# A nanobody against a DinB-like protein from Deinococcus

The starting design is a nanobody that rests its CDR2 and CDR3 loops, along with parts of CDR1 and the framework, on a DinB-like domain-containing protein from Deinococcus.

Target sequence: MRMQATPPEATEFPPHYARYVALVGTDDLLAALTGGPDALEALLAGGPPTLGDVSYAPGKWTVKQVLGHLCDSERVFAYRLMRAARGDGTPLPGYDDEAWAAAWDVSGLSVPELLGEFRAVRTASVQLVRHLNGAAWDRTVTANGGVFTVRALAYLIAGHERHHRALLRERYLPG

Starting nanobody: QVQLVESGGGLVQPGRSLRLSCAASGYKGFKGEAAWYRQAPGKQRELVASIDRDDDPYYADSVKGRFTISRDNGKNTVYLQMNSLKPEDTAVYYCNVEEFSYWGQGTQVTVSS

This is the structural model for those sequences.
Amino acid sequence: MRMQATPPEATEFPPHYARYVALVGTDDLLAALTGGPDALEALLAGGPPTLGDVSYAPGKWTVKQVLGHLCDSERVFAYRLMRAARGDGTPLPGYDDEAWAAAWDVSGLSVPELLGEFRAVRTASVQLVRHLNGAAWDRTVTANGGVFTVRALAYLIAGHERHHRALLRERYLPG
Amino acid sequence: QVQLVESGGGLVQPGRSLRLSCAASGYKGFKGEAAWYRQAPGKQRELVASIDRDDDPYYADSVKGRFTISRDNGKNTVYLQMNSLKPEDTAVYYCNVEEFSYWGQGTQVTVSS
Repeated sequence: MRMQATPPEATEFPPHYARYVALVGTDDLLAALTGGPDALEALLAGGPPTLGDVSYAPGKWTVKQVLGHLCDSERVFAYRLMRAARGDGTPLPGYDDEAWAAAWDVSGLSVPELLGEFRAVRTASVQLVRHLNGAAWDRTVTANGGVFTVRALAYLIAGHERHHRALLRERYLPG
Repeated sequence: QVQLVESGGGLVQPGRSLRLSCAASGYKGFKGEAAWYRQAPGKQRELVASIDRDDDPYYADSVKGRFTISRDNGKNTVYLQMNSLKPEDTAVYYCNVEEFSYWGQGTQVTVSS
């Protein structure tokens, strides 16, 4: 029997990630994960046709770069989650999201193409989380010097997208 | 490689203010997340405030309304303005660049009559 996850305790992740975890709160985790792609698509469908190339200020990412970052970062978080779930205690590196966004020229891709990639990435994450056995939720991994439980990483995946969705709504879209 | 140097600590009376600075060197163009942590004797290091690449701050409940984190990317410097200081704020304060897991050496803040 698979139990609905409960929010991680503050000791289950580096404090720096508390803001992402908090964005999920007591919501149903699997529903939050599964609903993310539709919510993100619906948000961006309300914007102008040129939204993908918009940045809200000099030096900030375009909408397309935010979407690419969501794809890249979730692959990292899911990999960390998988390693922890399998009991693999090997310390994992961090990543440089600025350098990665610069290296991936998404300007030639469309917003629907990037949303499609995000949906594929999230589908894999959902299955990874859905198939966790009960003992795995408390296992840990060290990544970039911080210790995370499997539970915390699952919440981080959902909360990180919610953070960027809110950013897109608040700063990239009119009104 | 990357070095973080905190400054601005000191001994102050309750109710007064201090401004901490964290200057980064050995790294150019980083715009990622930065944070201030503190550690009182015998306690675990705790998050005080953070600021992400979009300049959105986060504050621990114990400091909301009193502390302000800010950043000057042109100077690779993160600031913590600490107003209305309380004895409970006494700690060594550390800055951190989360994406690279670099920590400074810390600066002592002591709030005492």

All structures and binding changes here are computational predictions, and none has been observed in an experiment. Residues are numbered sequentially along each chain, without an antibody numbering scheme.

The binder's CDR2 is highly charged. Its Asp52, Arg53, Asp55 and Asp56 form salt bridges with the target's Arg19, Glu98, Lys60 and Arg171, respectively. CDR3, from the binder's own Glu98 to Ser101, lies against target His16, Asp96 and Asn144. Framework residues Tyr37 and Leu47 cover target Pro15.

Each trial mutates the baseline, the best design so far, and is compared with it.

## CDR2 and CDR1

Trial 1 is Asp54Met, in the binder's CDR2, and it is predicted to weaken binding greatly. Asp54 hydrogen-bonds to target Tyr56, packs against that ring and Leu167, and makes a backbone hydrogen bond to Arg171. With methionine, the nanobody can no longer be placed with confidence. A neighbouring leucine might seem to invite a hydrophobic residue, but the site probably suits a short, polar side chain that can accept a hydrogen bond.

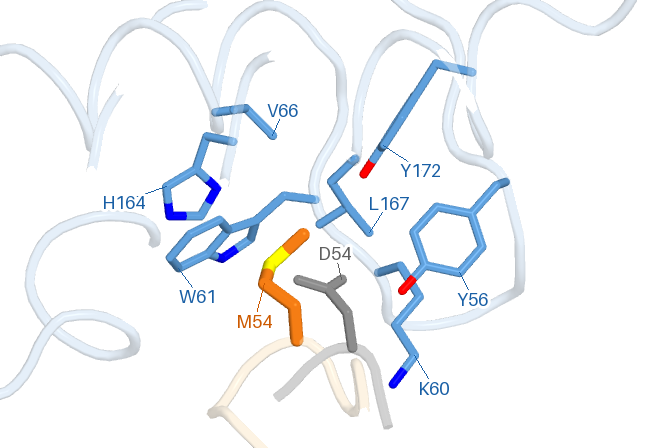
Asp54Met near target Tyr56, Lys60 and Leu167, with the old side chain in gray, the new one in orange and target residues in blue. Throughout, dashed lines are the polar contacts of just the one model drawn; only those that persist from model to model count as bonds in the text.

Trial 2 makes Tyr27Trp in CDR1, and predicted affinity stays about level. Tyr27 only grazes target Asp96, and tryptophan finds no lasting partner. Meanwhile CDR3 gains a hydrogen bond to target Tyr17 and loses packing on His16 and Asp96. A larger ring seems to offer little at this edge, and the baseline keeps tyrosine.

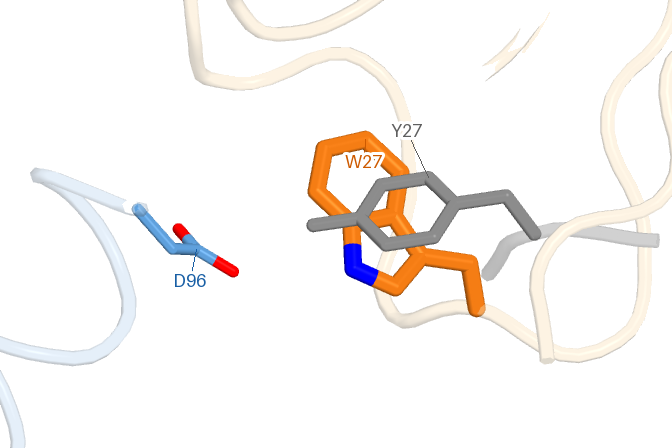
Tyr27Trp beside target Asp96.

## CDR3 along Tyr95, Asp96 and Asn144

In trial 3, Phe100Leu in CDR3 is a predicted gain for binding. Both side chains pack against target Asp96, so the visible differences lie next door. Binder Glu99 no longer sits close to the like charge of target Asp97, and it gains a hydrogen bond to Tyr17 and a salt bridge to Arg80. Binder Ser101 gives up part of its hold on Asn144. The smaller leucine may let the loop settle more comfortably while preserving its packing. Leu100 enters the baseline.

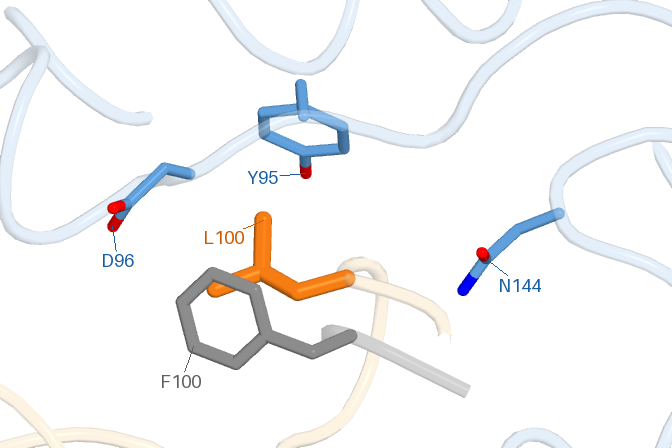
Phe100Leu with target Tyr95, Asp96 and Asn144.

Trial 4 tests Ser101Pro, at the end of CDR3, and the computed outcome is negative for binding. Serine hydrogen-bonds to target Asn144, whereas proline, with neither a hydroxyl nor a backbone NH, only brushes it. Binder Ser50 and Tyr58 pick up contacts with target Arg19, but in this design they apparently do not compensate. The mutation is dropped.

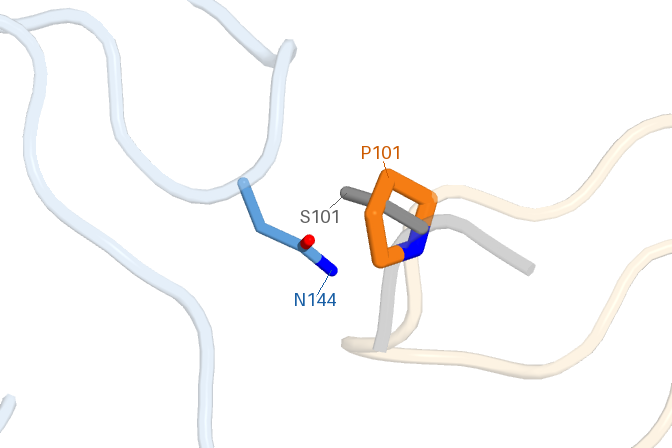
Ser101Pro next to target Asn144.

In trial 5, predicted binding after Glu99Asn is about the same. Binder Glu99 bonds to target Tyr17 and Arg80, packs on Tyr95, and uses its backbone to hydrogen-bond with Tyr95 and Asn144. Asparagine retains only a faint touch on Asn144, and its CDR3 neighbours lose contacts too. These losses do not explain the level result, though they suggest that the Arg80 salt bridge is dispensable. The baseline stands.

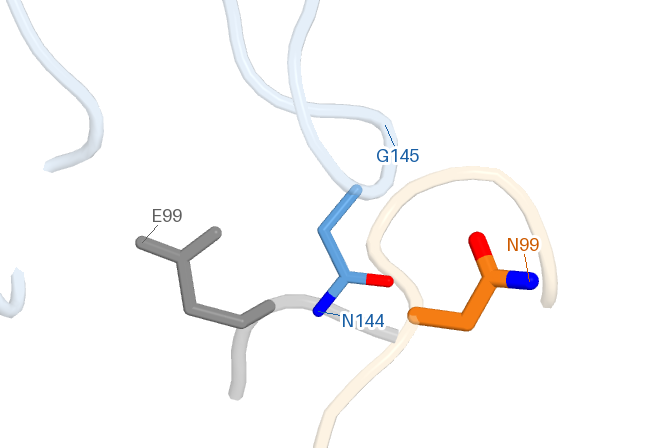
Glu99Asn near target Asn144 and Gly145, with the old binder laid onto the new pose.

## The surface around His16 and Arg19

Trial 6 combines Asp56Gly/Glu98Asp, and with the pair in place, predicted binding falls sharply. In the baseline, binder Asp56 in CDR2 pairs with target Arg171, and binder Glu98 in CDR3 packs against His16. The variant has no reliable pose. Glycine removes a charge and loosens the backbone, while aspartate shortens the reach toward the histidine. Either could be responsible, and neither is kept.

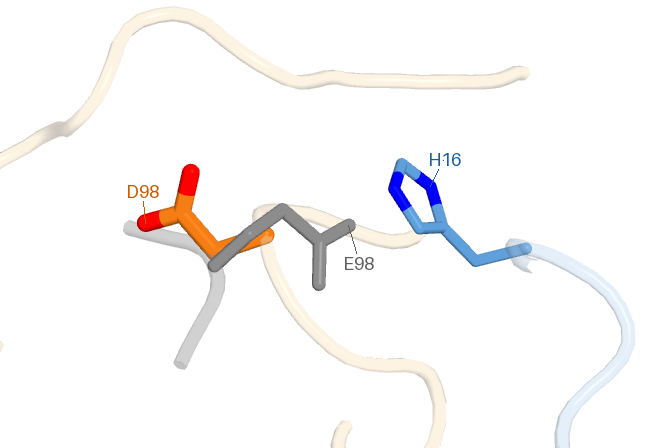
The Glu98Asp mutation of the pair, beside target His16.

Trial 7 is Asp52Glu/Arg53Asp, both in CDR2, and it is predicted to weaken binding severely. Binder Asp52 packs against target Arg19 and forms a salt bridge with it. Binder Arg53 lies on Trp61, hydrogen-bonds to Gly59 and Lys60, and pairs with the target's Glu98. How the variant would sit is uncertain. Placing an acid opposite that glutamate is a plausible cause, but the longer side chain at position 52 may also fit poorly. The baseline is unchanged.

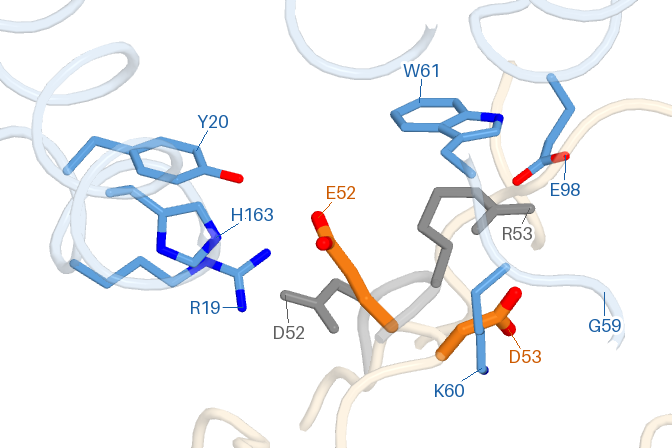
Asp52Glu/Arg53Asp laid onto the earlier design's pose, among target Arg19, Lys60, Trp61 and Glu98.

Trial 8 makes Glu98Ile/Glu99Asn in the binder's CDR3, and predicted affinity rises. Ile98 keeps the packing on target His16 and adds a backbone hydrogen bond to Asn144. Asn99 gives up the bonds to Tyr17, Arg80 and Asn144, but keeps the packing and backbone pairing with Tyr95 and hydrogen-bonds to Asp97. Elsewhere, binder Leu100 reaches Tyr95, Tyr37 bonds to His16, and the Asp56 backbone bonds to Arg19.

Glu99Asn alone was level against this same baseline, so the gain points to Ile98, by itself or together with Asn99. Isoleucine can plausibly cover the histidine ring without the cost of burying a charge. Both mutations are carried forward.

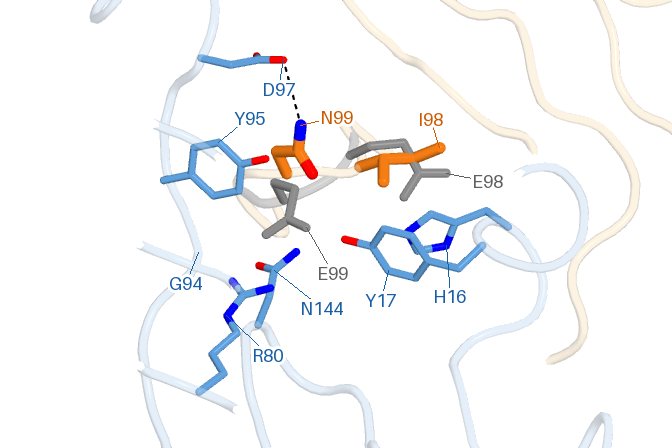
Glu98Ile/Glu99Asn with target His16, Tyr17, Arg80, Tyr95, Asp97 and Asn144.

## The Tyr95 loop and the charged patch under CDR2

In trial 9, I read the prediction for Leu100Gly as a loss for binding. Binder Leu100 packs against target Tyr95 and Asp96, while glycine makes only glancing contact with Asn144. Binder Tyr58 gains packing on Pro15 and His16, but Tyr37 and Ser101 lose hydrogen bonds. Removing the side chain probably leaves this patch uncovered and CDR3 more flexible. Leucine stays.

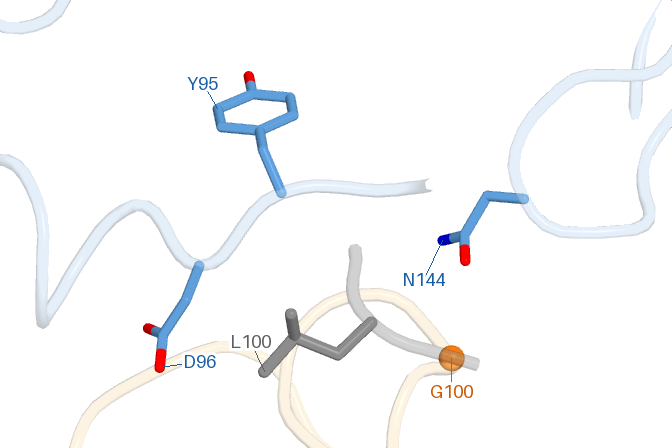
Leu100Gly with target Tyr95, Asp96 and Asn144.

Trial 10 is Asp52Arg in CDR2, and the computed outcome is strongly negative. Aspartate forms a salt bridge with target Arg19; with arginine there, no trustworthy pose emerges. The mutation points a long, positive side chain at another positive one, so repulsion and crowding are likely causes. Together with trial 7, this supports keeping Asp52.

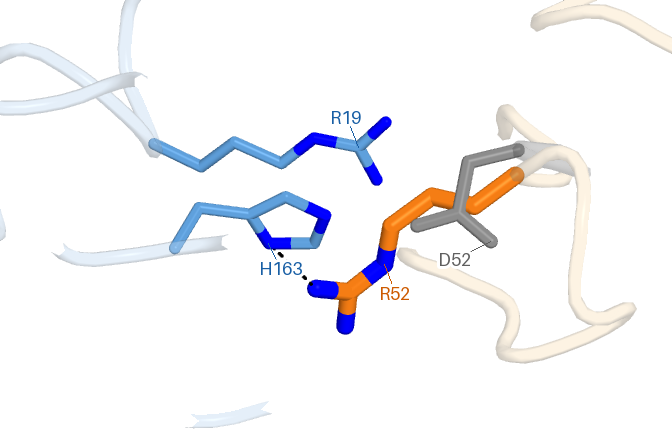
Asp52Arg near target Arg19 and His163.

In trial 11, binding after Leu100Asp is predicted to be weaker. The packing on target Tyr95 and Asp96 gives way to a carboxylate close to the negative charge of Asp96. Binder Asp56 and Ser101 also lose hydrogen bonds. Across phenylalanine, leucine, glycine and aspartate, the position appears to prefer a medium-sized hydrophobic side chain, and Leu100 remains.

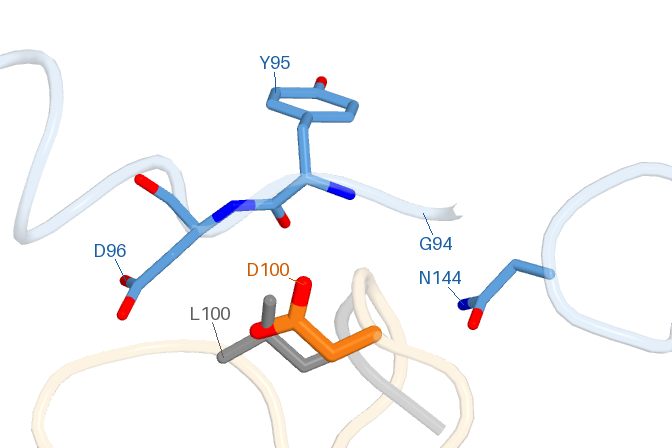
Leu100Asp with target Gly94, Tyr95, Asp96 and Asn144.

Trial 12 introduces Arg53Tyr/Asp56Tyr in CDR2, and modelled binding falls steeply. Binder Tyr53 looks well settled, packing on target Lys60 and Trp61 and hydrogen-bonding to the backbone of Gly59 and Trp61. It cannot, however, replace arginine's salt bridge to the target's Glu98. Binder Tyr56 only skims Arg19 and Arg171, so the bridge to Arg171 also disappears. The two effects cannot be separated, but aromatic packing seems a poor substitute for charge pairing here. The pair is discarded.

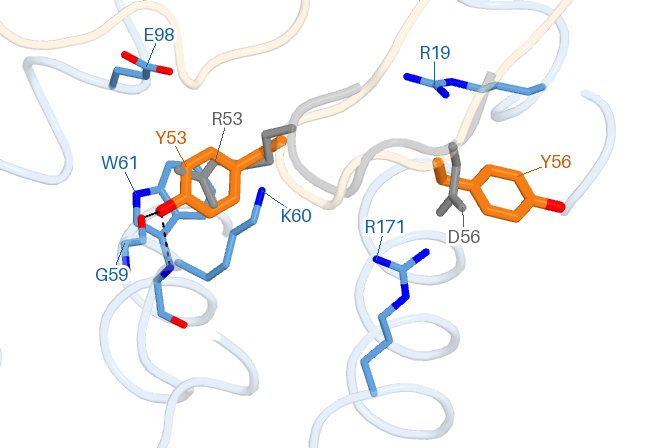
Arg53Tyr/Asp56Tyr among target Arg19, Lys60, Trp61, Glu98 and Arg171.

## Around Asn144 and the His16 helix

Trial 13 revisits Ser101Pro, now beside the binder's Ile98 and Asn99, and it is predicted to strengthen binding. Once more, serine's hydrogen bonds to target Asn144 give way to a light touch. This time binder Tyr27 gains a hydrogen bond to Asp96, and Asn99 exchanges Asp97 for Tyr17. Binder Tyr37 loses its bond to His16, and Asp54 its packing on Tyr56.

The contacts alone do not account for the reversal from trial 4. Proline restricts the backbone, and it may hold a shape that suits CDR3 only once positions 98 and 99 have changed. Pro101 joins the baseline.

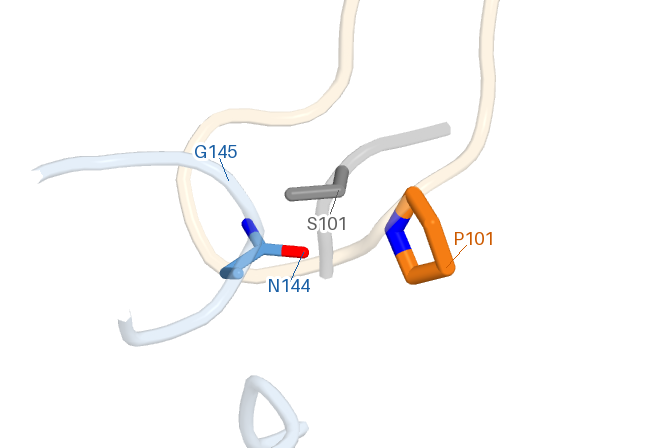
Ser101Pro beside target Asn144 and Gly145.

Trial 14 makes Ile98Phe in CDR3, and predicted affinity falls. Isoleucine packs against target His16; phenylalanine touches both His16 and Tyr17, and binder Glu33 also gains contacts with His16. The added contacts give no clear reason for the decline, although the rigid ring may be too bulky for a comfortable fit. Ile98 is retained.

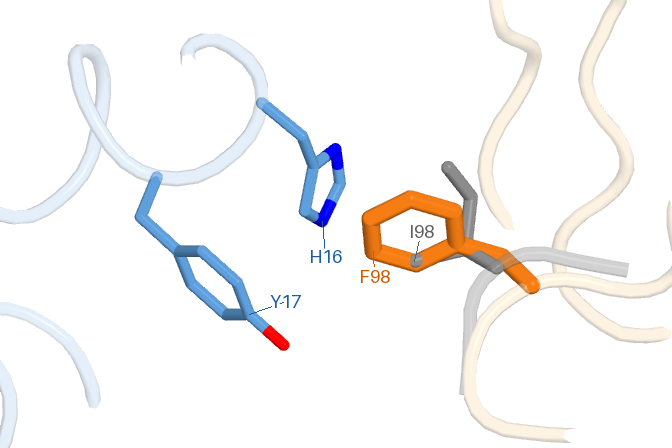
Ile98Phe against target His16 and Tyr17.

In trial 15, Ser50Asn at the start of CDR2 is a predicted gain for binding. Serine lies at the fringe of target His16 and Arg19, and asparagine only grazes His16. The changes appear elsewhere: binder Tyr58 now packs on Arg19 and hydrogen-bonds to it, and Asp54 recovers its packing on target Tyr56. The benefit is probably indirect, through the positioning of CDR2. Asn50 is kept.

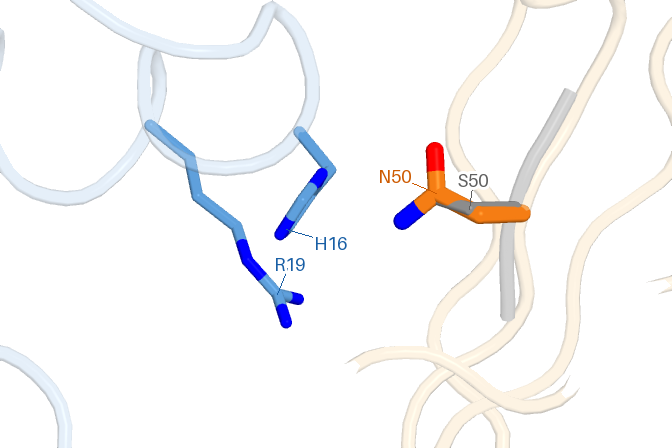
Ser50Asn near target His16 and Arg19.

## What the target asks of a binder

The best design overall carries Ser50Asn/Glu98Ile/Glu99Asn/Phe100Leu/Ser101Pro. It is predicted to bind far better than the starting nanobody, and its interface is modelled with confidence.

Final nanobody: QVQLVESGGGLVQPGRSLRLSCAASGYKGFKGEAAWYRQAPGKQRELVANIDRDDDPYYADSVKGRFTISRDNGKNTVYLQMNSLKPEDTAVYYCNVINLPYWGQGTQVTVSS

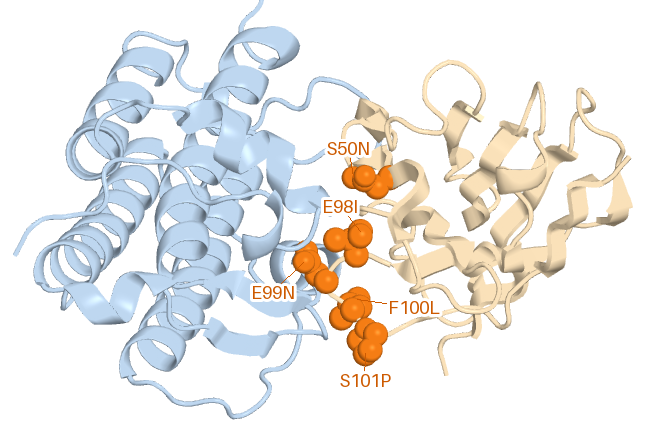
The whole final complex, with the target in pale blue, the binder in pale orange and the side chains that differ from the start as orange spheres.

The predictions favor a CDR2 that matches the target's charges: binder Asp52 against Arg19, Arg53 across Trp61 toward Glu98, Asp55 against Lys60, and Asp56 against Arg171. Binder Asp54 supplies a short, polar partner for target Tyr56. Every trial that alters position 52, 53, 54 or 56 fares much worse, so charge reversals and hydrophobic replacements there look best avoided. Positions 53 and 56 are tested only in paired mutations, and position 55 is untested.

In CDR3, the predictions favor moderate hydrophobic bulk, with binder Ile98 on target His16 and Leu100 on Tyr95 and Asp96. Phenylalanine does less well at both positions, as do glycine and aspartate at 100. Position 99 pairs its backbone with target Tyr95 and does not need a charge. Pro101 is favored only in the loop that already holds Ile98 and Asn99, and Asn50 seems to help by supporting its neighbours, so both are worth rechecking whenever the surrounding residues change.